The target is a bacterial YCII-related domain-containing protein.

Target sequence: MSTVYIVILTYIKPLEEIDAAIPAHVEWLKKGYAEGIFLASGRRVPRNGGVILAKSESLASLEERLREDPFQRLKLATADIIPFEPSMKTERLANVF

Starting binder sequence: SIAEALRKMKEAENDEEYKAAIAELRRAAREEGLEEELAASLRFFESLTLEERREYMRNYHGQ

Backbone model:
């Protein structure tokens, strides 16, 4: 059974500062997708942060990766990680996690 | 300051003001030791006109 991680990003600075860092944040996201760690991500509703769905080999590895997020390095957002073990999932996700 | 540069960038009314604000942001980021953290953003915004940036921000729905 593999652990899947829900990363909840919460903005702690005004949106104009967030918006300025978005290209850097997206570049960081792309690395996570390219390595197969990130499975999905998107903006929270209402716009107060984001969510990343990740499959990582460990919490520590994911935490190390998150420290390089420009949103973290610039102190624009906090990150909360919720590990879970998927015991029920739709058939379409059977190969994903 | 980074905050002042960001305000000027948002409030720019033409490409001259926009480019000046980006140059100010790069200087402020360098002075605060944050140029590496903002490098991708600086490169991206420098490649755009003011109108292109506004269109990007209107259509961007990621994080």
């Amino acid at each position: 059974m593999s652990t899947v991680y829900i990363v909840i990003l919460t903005y702690i600075k005004p949106l104009e500062e967030i918006d300025a860092a978005i290209p850097a944040h997206v570049e960081w996201l792309k690395k996570g997708y390219a390595e197969g760690i990130f499975l999905a991500s998107g903006r929270r509703v209402p716009r107060n942060g984001g969510v990343i769905l990740a499959k990582s080999e460990s919490l520590a590895s994911l935490e190390e990766r998150l420290r390089e997020d420009p949103f973290q390095r610039l102190k624009l957002a906090t990150a909360d990680i919720i590990p879970f073990e998927p015991s029920m999932k739709t058939e379409r996700l059977a190969n994903v996690f | 300051s980074i905050a002042e540069a960001l305000r000027k960038m948002k409030e720019a009314e033409n490409d001259e003001e926009y480019k000046a604000a980006i140059a100010e942001l790069r200087r402020a980021a360098r002075e605060e030791g944050l140029e590496e953290e903002l490098a991708a953003s600086l490169r991206f915004f420098e490649s755009l006109t003011l109108e292109e940036r506004r269109e990007y921000m209107r259509n961007y729905h990621g994080q």

All structures and binding outcomes here are computed predictions that would need confirming by experiment.

## Round 1: E37Q+F45E

Problem: In binder helix 3, Glu37 forms a salt bridge with target Arg73 and touches Leu74, while Phe45 rests on target Ala20 and Pro23. Does E37Q+F45E improve the fit?

Solution: No, predicted binding worsens, and the start remains the working design. No reliable bound structure emerges. Losing a charge pair and putting charge against a nonpolar patch could both hurt.

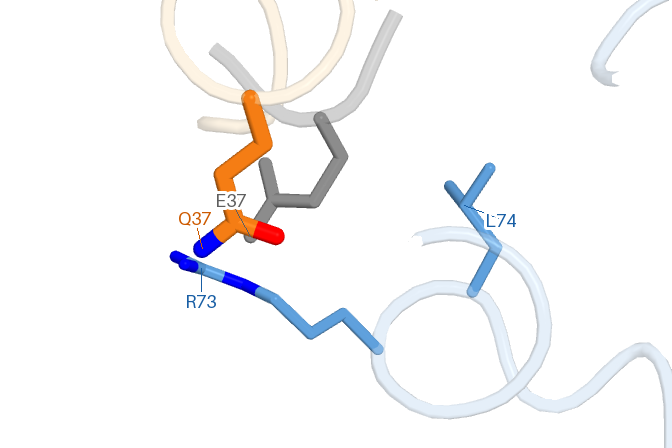
E37Q overlaid on the earlier pose beside target Arg73 and Leu74, with the old side chain gray, the new orange and target residues blue. Throughout, dashed lines are the polar contacts of just the one model drawn; the text follows the consensus of the predictions, so the two can differ.

## Round 2: L6F

Problem: Leu6 in binder helix 1 touches target Glu17 and Ala20. Is binding up, down or flat after L6F?

Solution: Up, by prediction, and L6F is kept. Phe6 lies against target Glu16, Asp19 and Ala20, while binder Met57 leaves target Asp19. The shifted contact may seat helix 1 better.

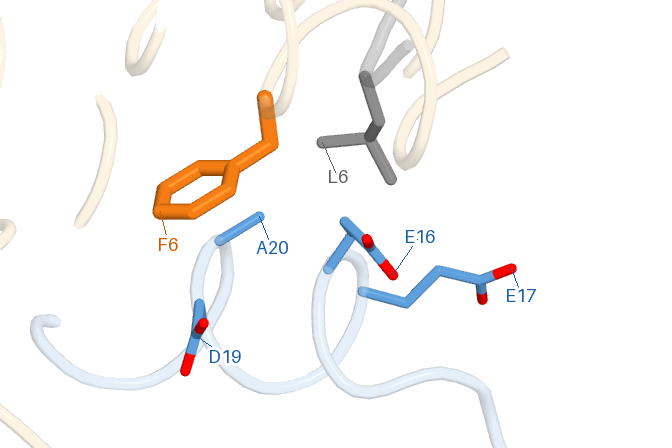
L6F with target Glu16, Glu17, Asp19 and Ala20.

## Round 3: E37D+Y60G

Problem: Binder Glu37 pairs with target Arg73, and Tyr60 in the binder's tail loop touches target Ile22. Claim: E37D+Y60G beats the working design. Agree or disagree?

Solution: Agree, it is predicted to bind better, and both mutations stay. Asp37 preserves the salt bridge and the packing against target Arg73 and Leu74, while Gly60 only grazes target Arg43. A shorter acid or a more flexible tail might be responsible.

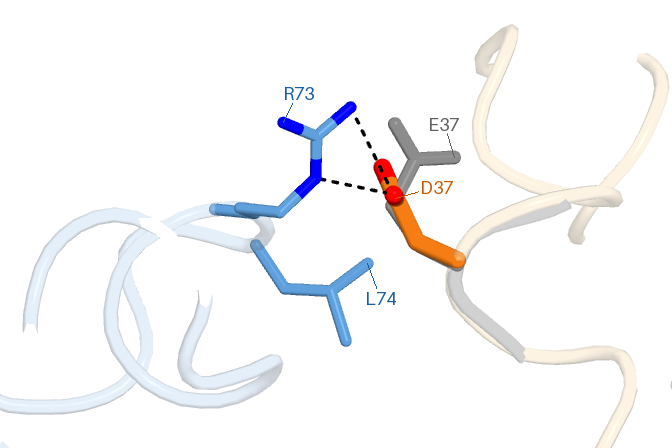
E37D with target Arg73 and Leu74.

## Round 4: L34I

Problem: Leu34 in binder helix 3 meets target Leu74. Where does L34I land relative to the working design?

Solution: Above it in predicted binding, so it carries forward. Ile34 meets the same leucine. The contacts show no clear cause, though branching nearer the backbone may fit more snugly.

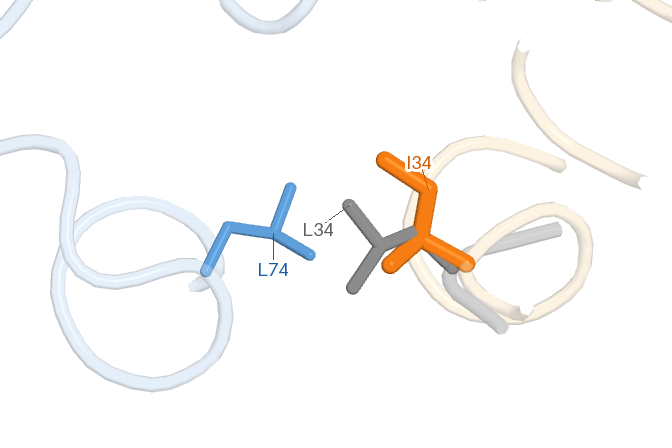
L34I with target Leu74.

## Round 5: L25M

Problem: Leu25 in binder helix 2 scarcely reaches target Ala20. Does L25M improve complementarity?

Solution: No, predicted binding is about unchanged, and Leu25 stays. Met25 settles against target Ala20, but binder Ile2 loses target Glu17, possibly cancelling the gain.

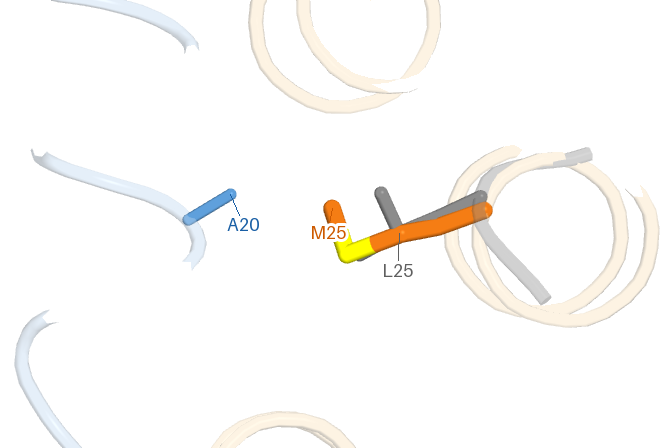
L25M with target Ala20.

## Round 6: Q63D

Problem: The binder's terminal Gln63 brushes target Ile22, Val26 and Arg43. Does Q63D leave binding up, down or flat?

Solution: Flat, as modelled, so it is dropped. Asp63 skims target Val26, Leu29, Gly42 and Arg43. It forms no salt bridge with that arginine, which may be why the charge adds little.

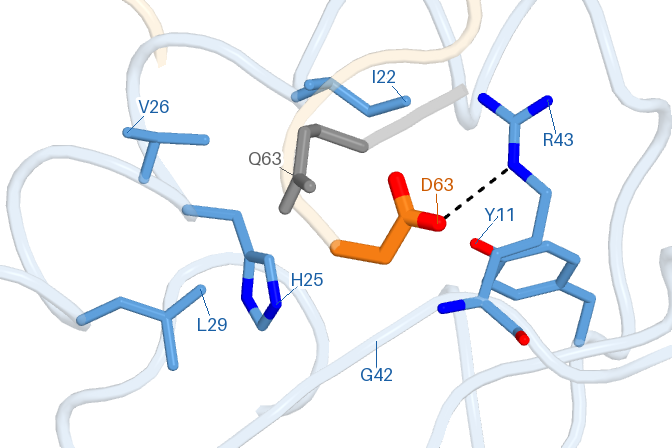
Q63D with target Tyr11, Ile22, His25, Val26, Leu29, Gly42 and Arg43.

## Round 7: G62N

Problem: Gly62 in the binder's tail lightly touches target Arg43. Claim: G62N makes a better binder. Agree or disagree?

Solution: Disagree; predicted binding is about equal, and Gly62 remains. Asn62 makes the same faint contact, so its amide apparently finds no useful partner.

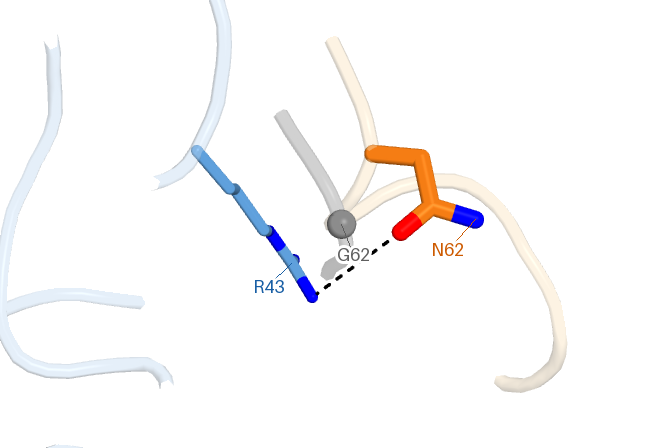
G62N with target Arg43.

## Round 8: I2Y+D37S

Problem: Ile2 in binder helix 1 rests on target Glu17, and binder Asp37 pairs with target Arg73. Where does I2Y+D37S land against the working design?

Solution: Far below it in predicted binding, so neither mutation is kept. Tyr2 packs against target Ala20 and hydrogen-bonds to its backbone. Ser37 still touches target Leu74, but holds Arg73 through a hydrogen bond. Binder Ala3 gains contact with target Glu17, and binder Arg7 a salt bridge with target Glu16. Losing the acid at 37, or displacing helix 1 with tyrosine, may outweigh these additions.

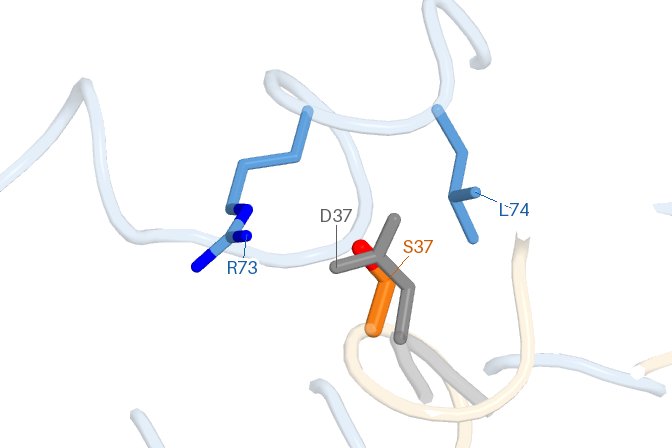
D37S with target Arg73 and Leu74.

## Round 9: G62Y

Problem: Binder Gly62 sits just within reach of target Arg43. Does G62Y improve the interface?

Solution: No, computed binding hardly moves, and the mutation is set aside. Tyr62 has no lasting target contact, suggesting that the ring finds nowhere to settle.

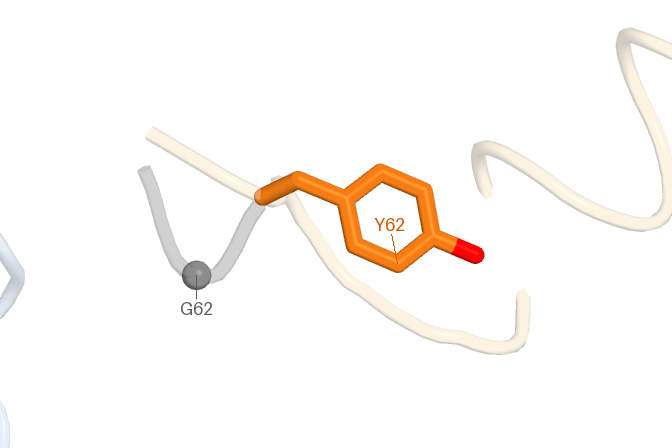
G62Y with the old binder overlaid on the new pose and no target residue close enough to draw.

## Round 10: K19R

Problem: Lys19 in binder helix 2 has no stable target contact. Up, down or flat after K19R?

Solution: Flat, by prediction, so Lys19 stays. Arg19 also lacks a partner, probably making this a neutral exchange of positive residues, although binder Gln63 gains a hydrogen bond to the backbone of target Gly42.

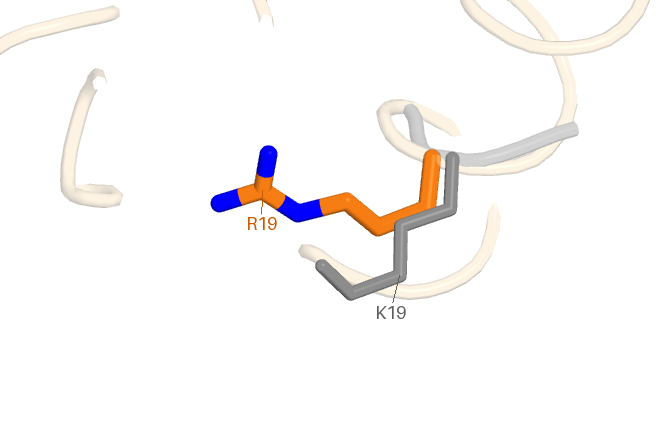
K19R, with no target residue near enough to show.

## Round 11: G62Q

Problem: Binder Gly62 only grazes target Arg43. Claim: G62Q outperforms the working design. Agree or disagree?

Solution: Disagree; the two are predicted to bind similarly, and glycine is retained. Gln62 makes a backbone-to-backbone hydrogen bond with target Arg43, binder Arg7 pairs with target Glu16, and binder Gln63 meets target Leu29. The cost of ordering a loose tail may offset these contacts.

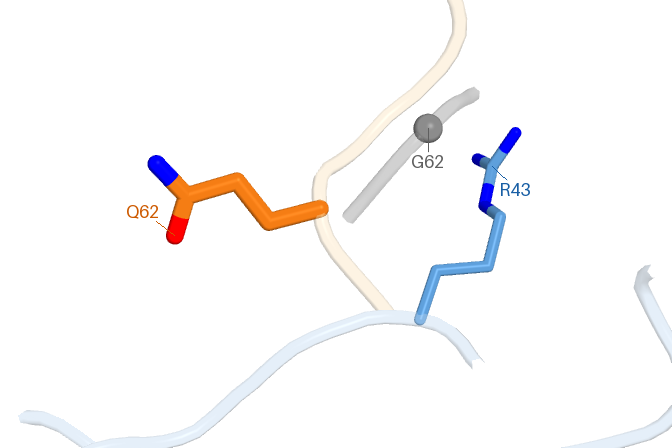
G62Q with target Arg43.

## Round 12: G62E

Problem: G62E puts an acid where binder Gly62 brushes target Arg43. Where does this variant land?

Solution: On par in predicted binding, leaving the working design as it is. Glu62 lies against target Val26 without forming a salt bridge to Arg43, and binder Gln63 reaches target Gly50. These tail contacts seem to count for little.

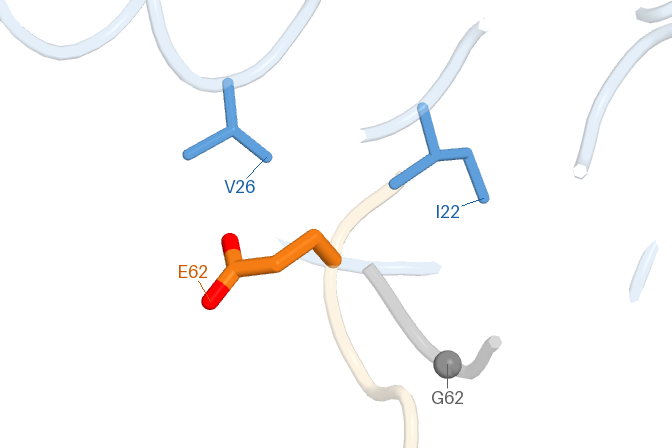
G62E with target Ile22 and Val26, the old binder overlaid on the new pose.

## Round 13: I22V+H61L

Problem: Ile22 in binder helix 2 makes no consistent target contact, while His61 in the tail skims target Asp19, Ile22, Arg43 and Arg47. Does I22V+H61L improve complementarity?

Solution: Yes, predicted binding improves, and both mutations carry forward. Binder Val22 stays off the interface, while Leu61 covers target Ile22, Pro23 and Val26. Binder Gln63 gains packing against target Val26 and Leu29 and a hydrogen bond to the backbone of target Ser41. Leucine plausibly suits this nonpolar patch, but neither mutation is tested alone.

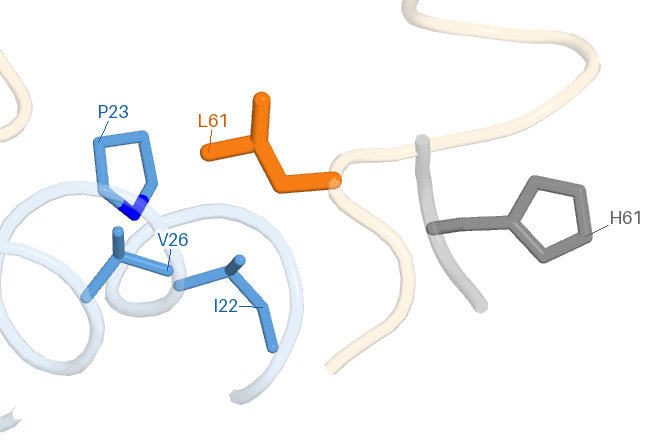
H61L with target Ile22, Pro23 and Val26, the old binder overlaid on the new pose.

## Round 14: R53F

Problem: Arg53 in binder helix 4 has no regular partner on the target. Is binding up, down or flat after R53F?

Solution: Up, as computed, and R53F is adopted. Phe53 has no such partner either. Binder Lys10 gains a salt bridge with target Glu16, while binder Leu61 loses its packing against target Ile22, Pro23 and Val26. The contacts do not clearly explain the gain, which may arise through the binder's own fold.

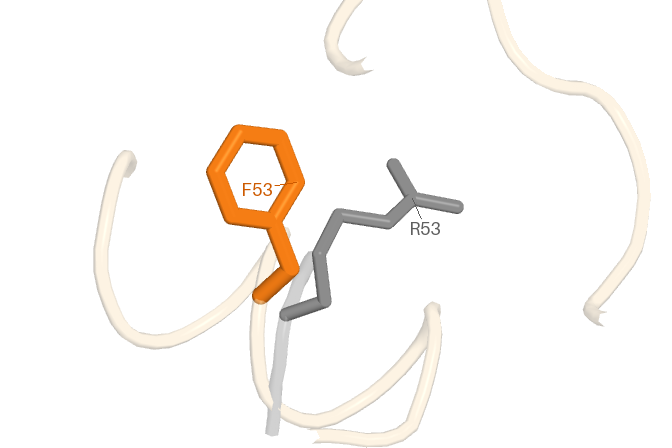
R53F, with no target residue close enough to draw.

## Round 15: R7A

Problem: Arg7 in binder helix 1 makes glancing contact with target Glu16. Claim: R7A gives a better binder. Agree or disagree?

Solution: Disagree; expected binding is about equal, and Arg7 stays. Ala7 touches target Glu16 just as lightly, suggesting that the long charged side chain is dispensable.

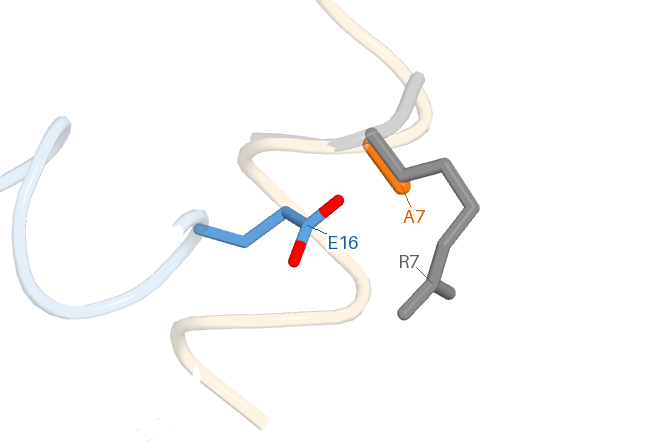
R7A with target Glu16.

## Round 16: F6V

Problem: Binder Phe6 lies across target Glu16, Asp19 and Ala20. Where does F6V land relative to the working design?

Solution: On par, by prediction, so Phe6 remains. Val6 still meets target Glu16 and Ala20. Binder Arg7 now leans on target Glu16, and binder Lys10 moves its salt bridge from there to target Asp19. These neighbours may compensate for the missing ring.

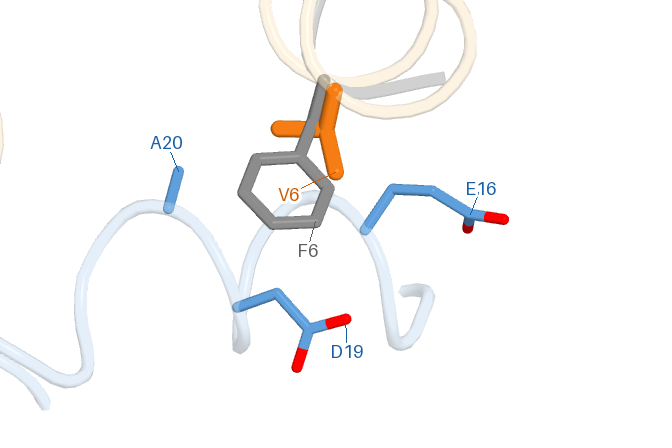
F6V with target Glu16, Asp19 and Ala20.

## Round 17: K10Q+L38W

Problem: Lys10 in binder helix 1 pairs with target Glu16, and Leu38 in helix 3 nestles against target Ala21 and Leu74. Does K10Q+L38W improve the fit?

Solution: No, predicted binding is far worse, and both mutations are discarded. Gln10 hardly reaches target Glu16. Trp38 spreads over target Glu17, Ala20, Ala21 and Leu74, and binder Ser41 adds a hydrogen bond to the backbone of target Ala21. Crowding by tryptophan, the lost salt bridge or both could explain the drop.

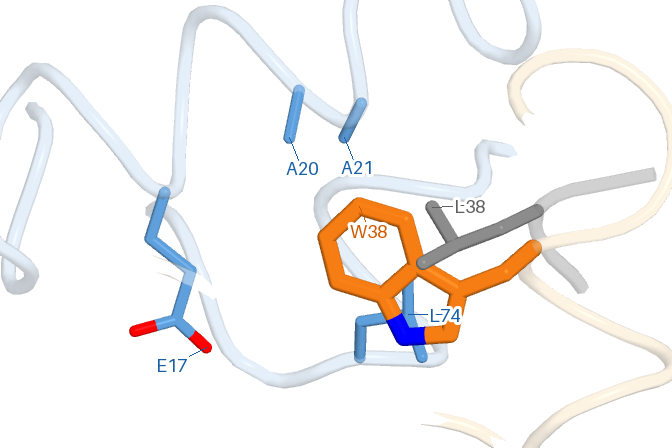
L38W with target Glu17, Ala20, Ala21 and Leu74.

## Round 18: K19R

Problem: Binder Lys19 still lacks a steady target partner, now with I22V, H61L and R53F in place. Up, down or flat after K19R?

Solution: Flat again in the prediction, and it is not kept. Arg19 likewise stays off the interface, which probably explains the indifference.

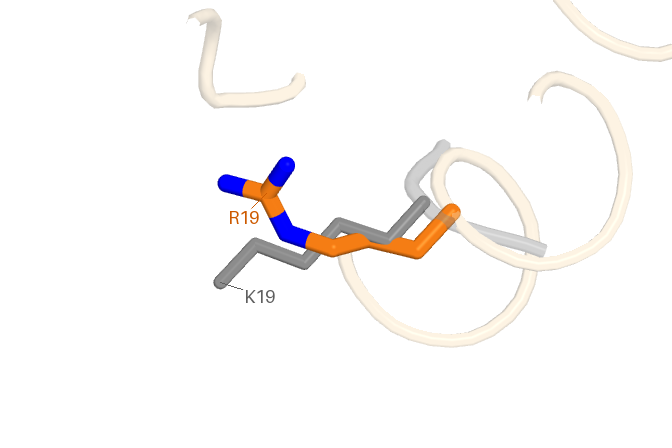
K19R, with no target residue within drawing range.

## What the target wants

The best design carries L6F+I22V+L34I+E37D+R53F+Y60G+H61L. It is predicted to bind far better than the start, with a confidently modelled interface.

Final binder sequence: SIAEAFRKMKEAENDEEYKAAVAELRRAAREEGIEEDLAASLRFFESLTLEEFREYMRNGLGQ

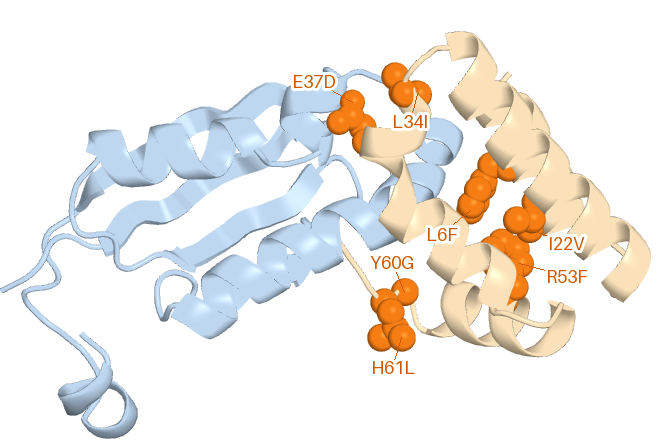
The final complex, with the target pale blue, the binder pale orange and side chains that differ from the start as orange spheres.

The predictions favor an interface built on binder helix 3. Its nonpolar Ile34 and Leu38 meet target Leu74, its aromatic Phe44 and Phe45 cover target Pro23, and its small Ala40 fits against target Ala24 and Glu27. Binder Ser41 hydrogen-bonds to the target backbone at Ala20 and Ala24. Salt bridges join binder Asp37 to target Arg73 and binder Arg43 to target Glu27. Binder positions 40, 41, 43 and 44 are never varied, so their roles rest on the modelled structure alone.

In helix 1, the predictions favor phenylalanine or valine at 6, alongside Ile2 against target Glu17 and a positive Lys10 near target Glu16 or Asp19. They also favor binder Phe53 away from the interface, and Gly60 and Leu61 in the tail, although each of those two arrives with another mutation. The changes tried at binder positions 7, 19, 25, 62 and 63 make little difference.

The predictions argue against combining a lost salt bridge at binder position 10 or 37 with a bulky ring at 2 or 38, or an acid at 45. Each such pair tried fares worse, even when it adds contacts, though the blame cannot be assigned to either mutation alone.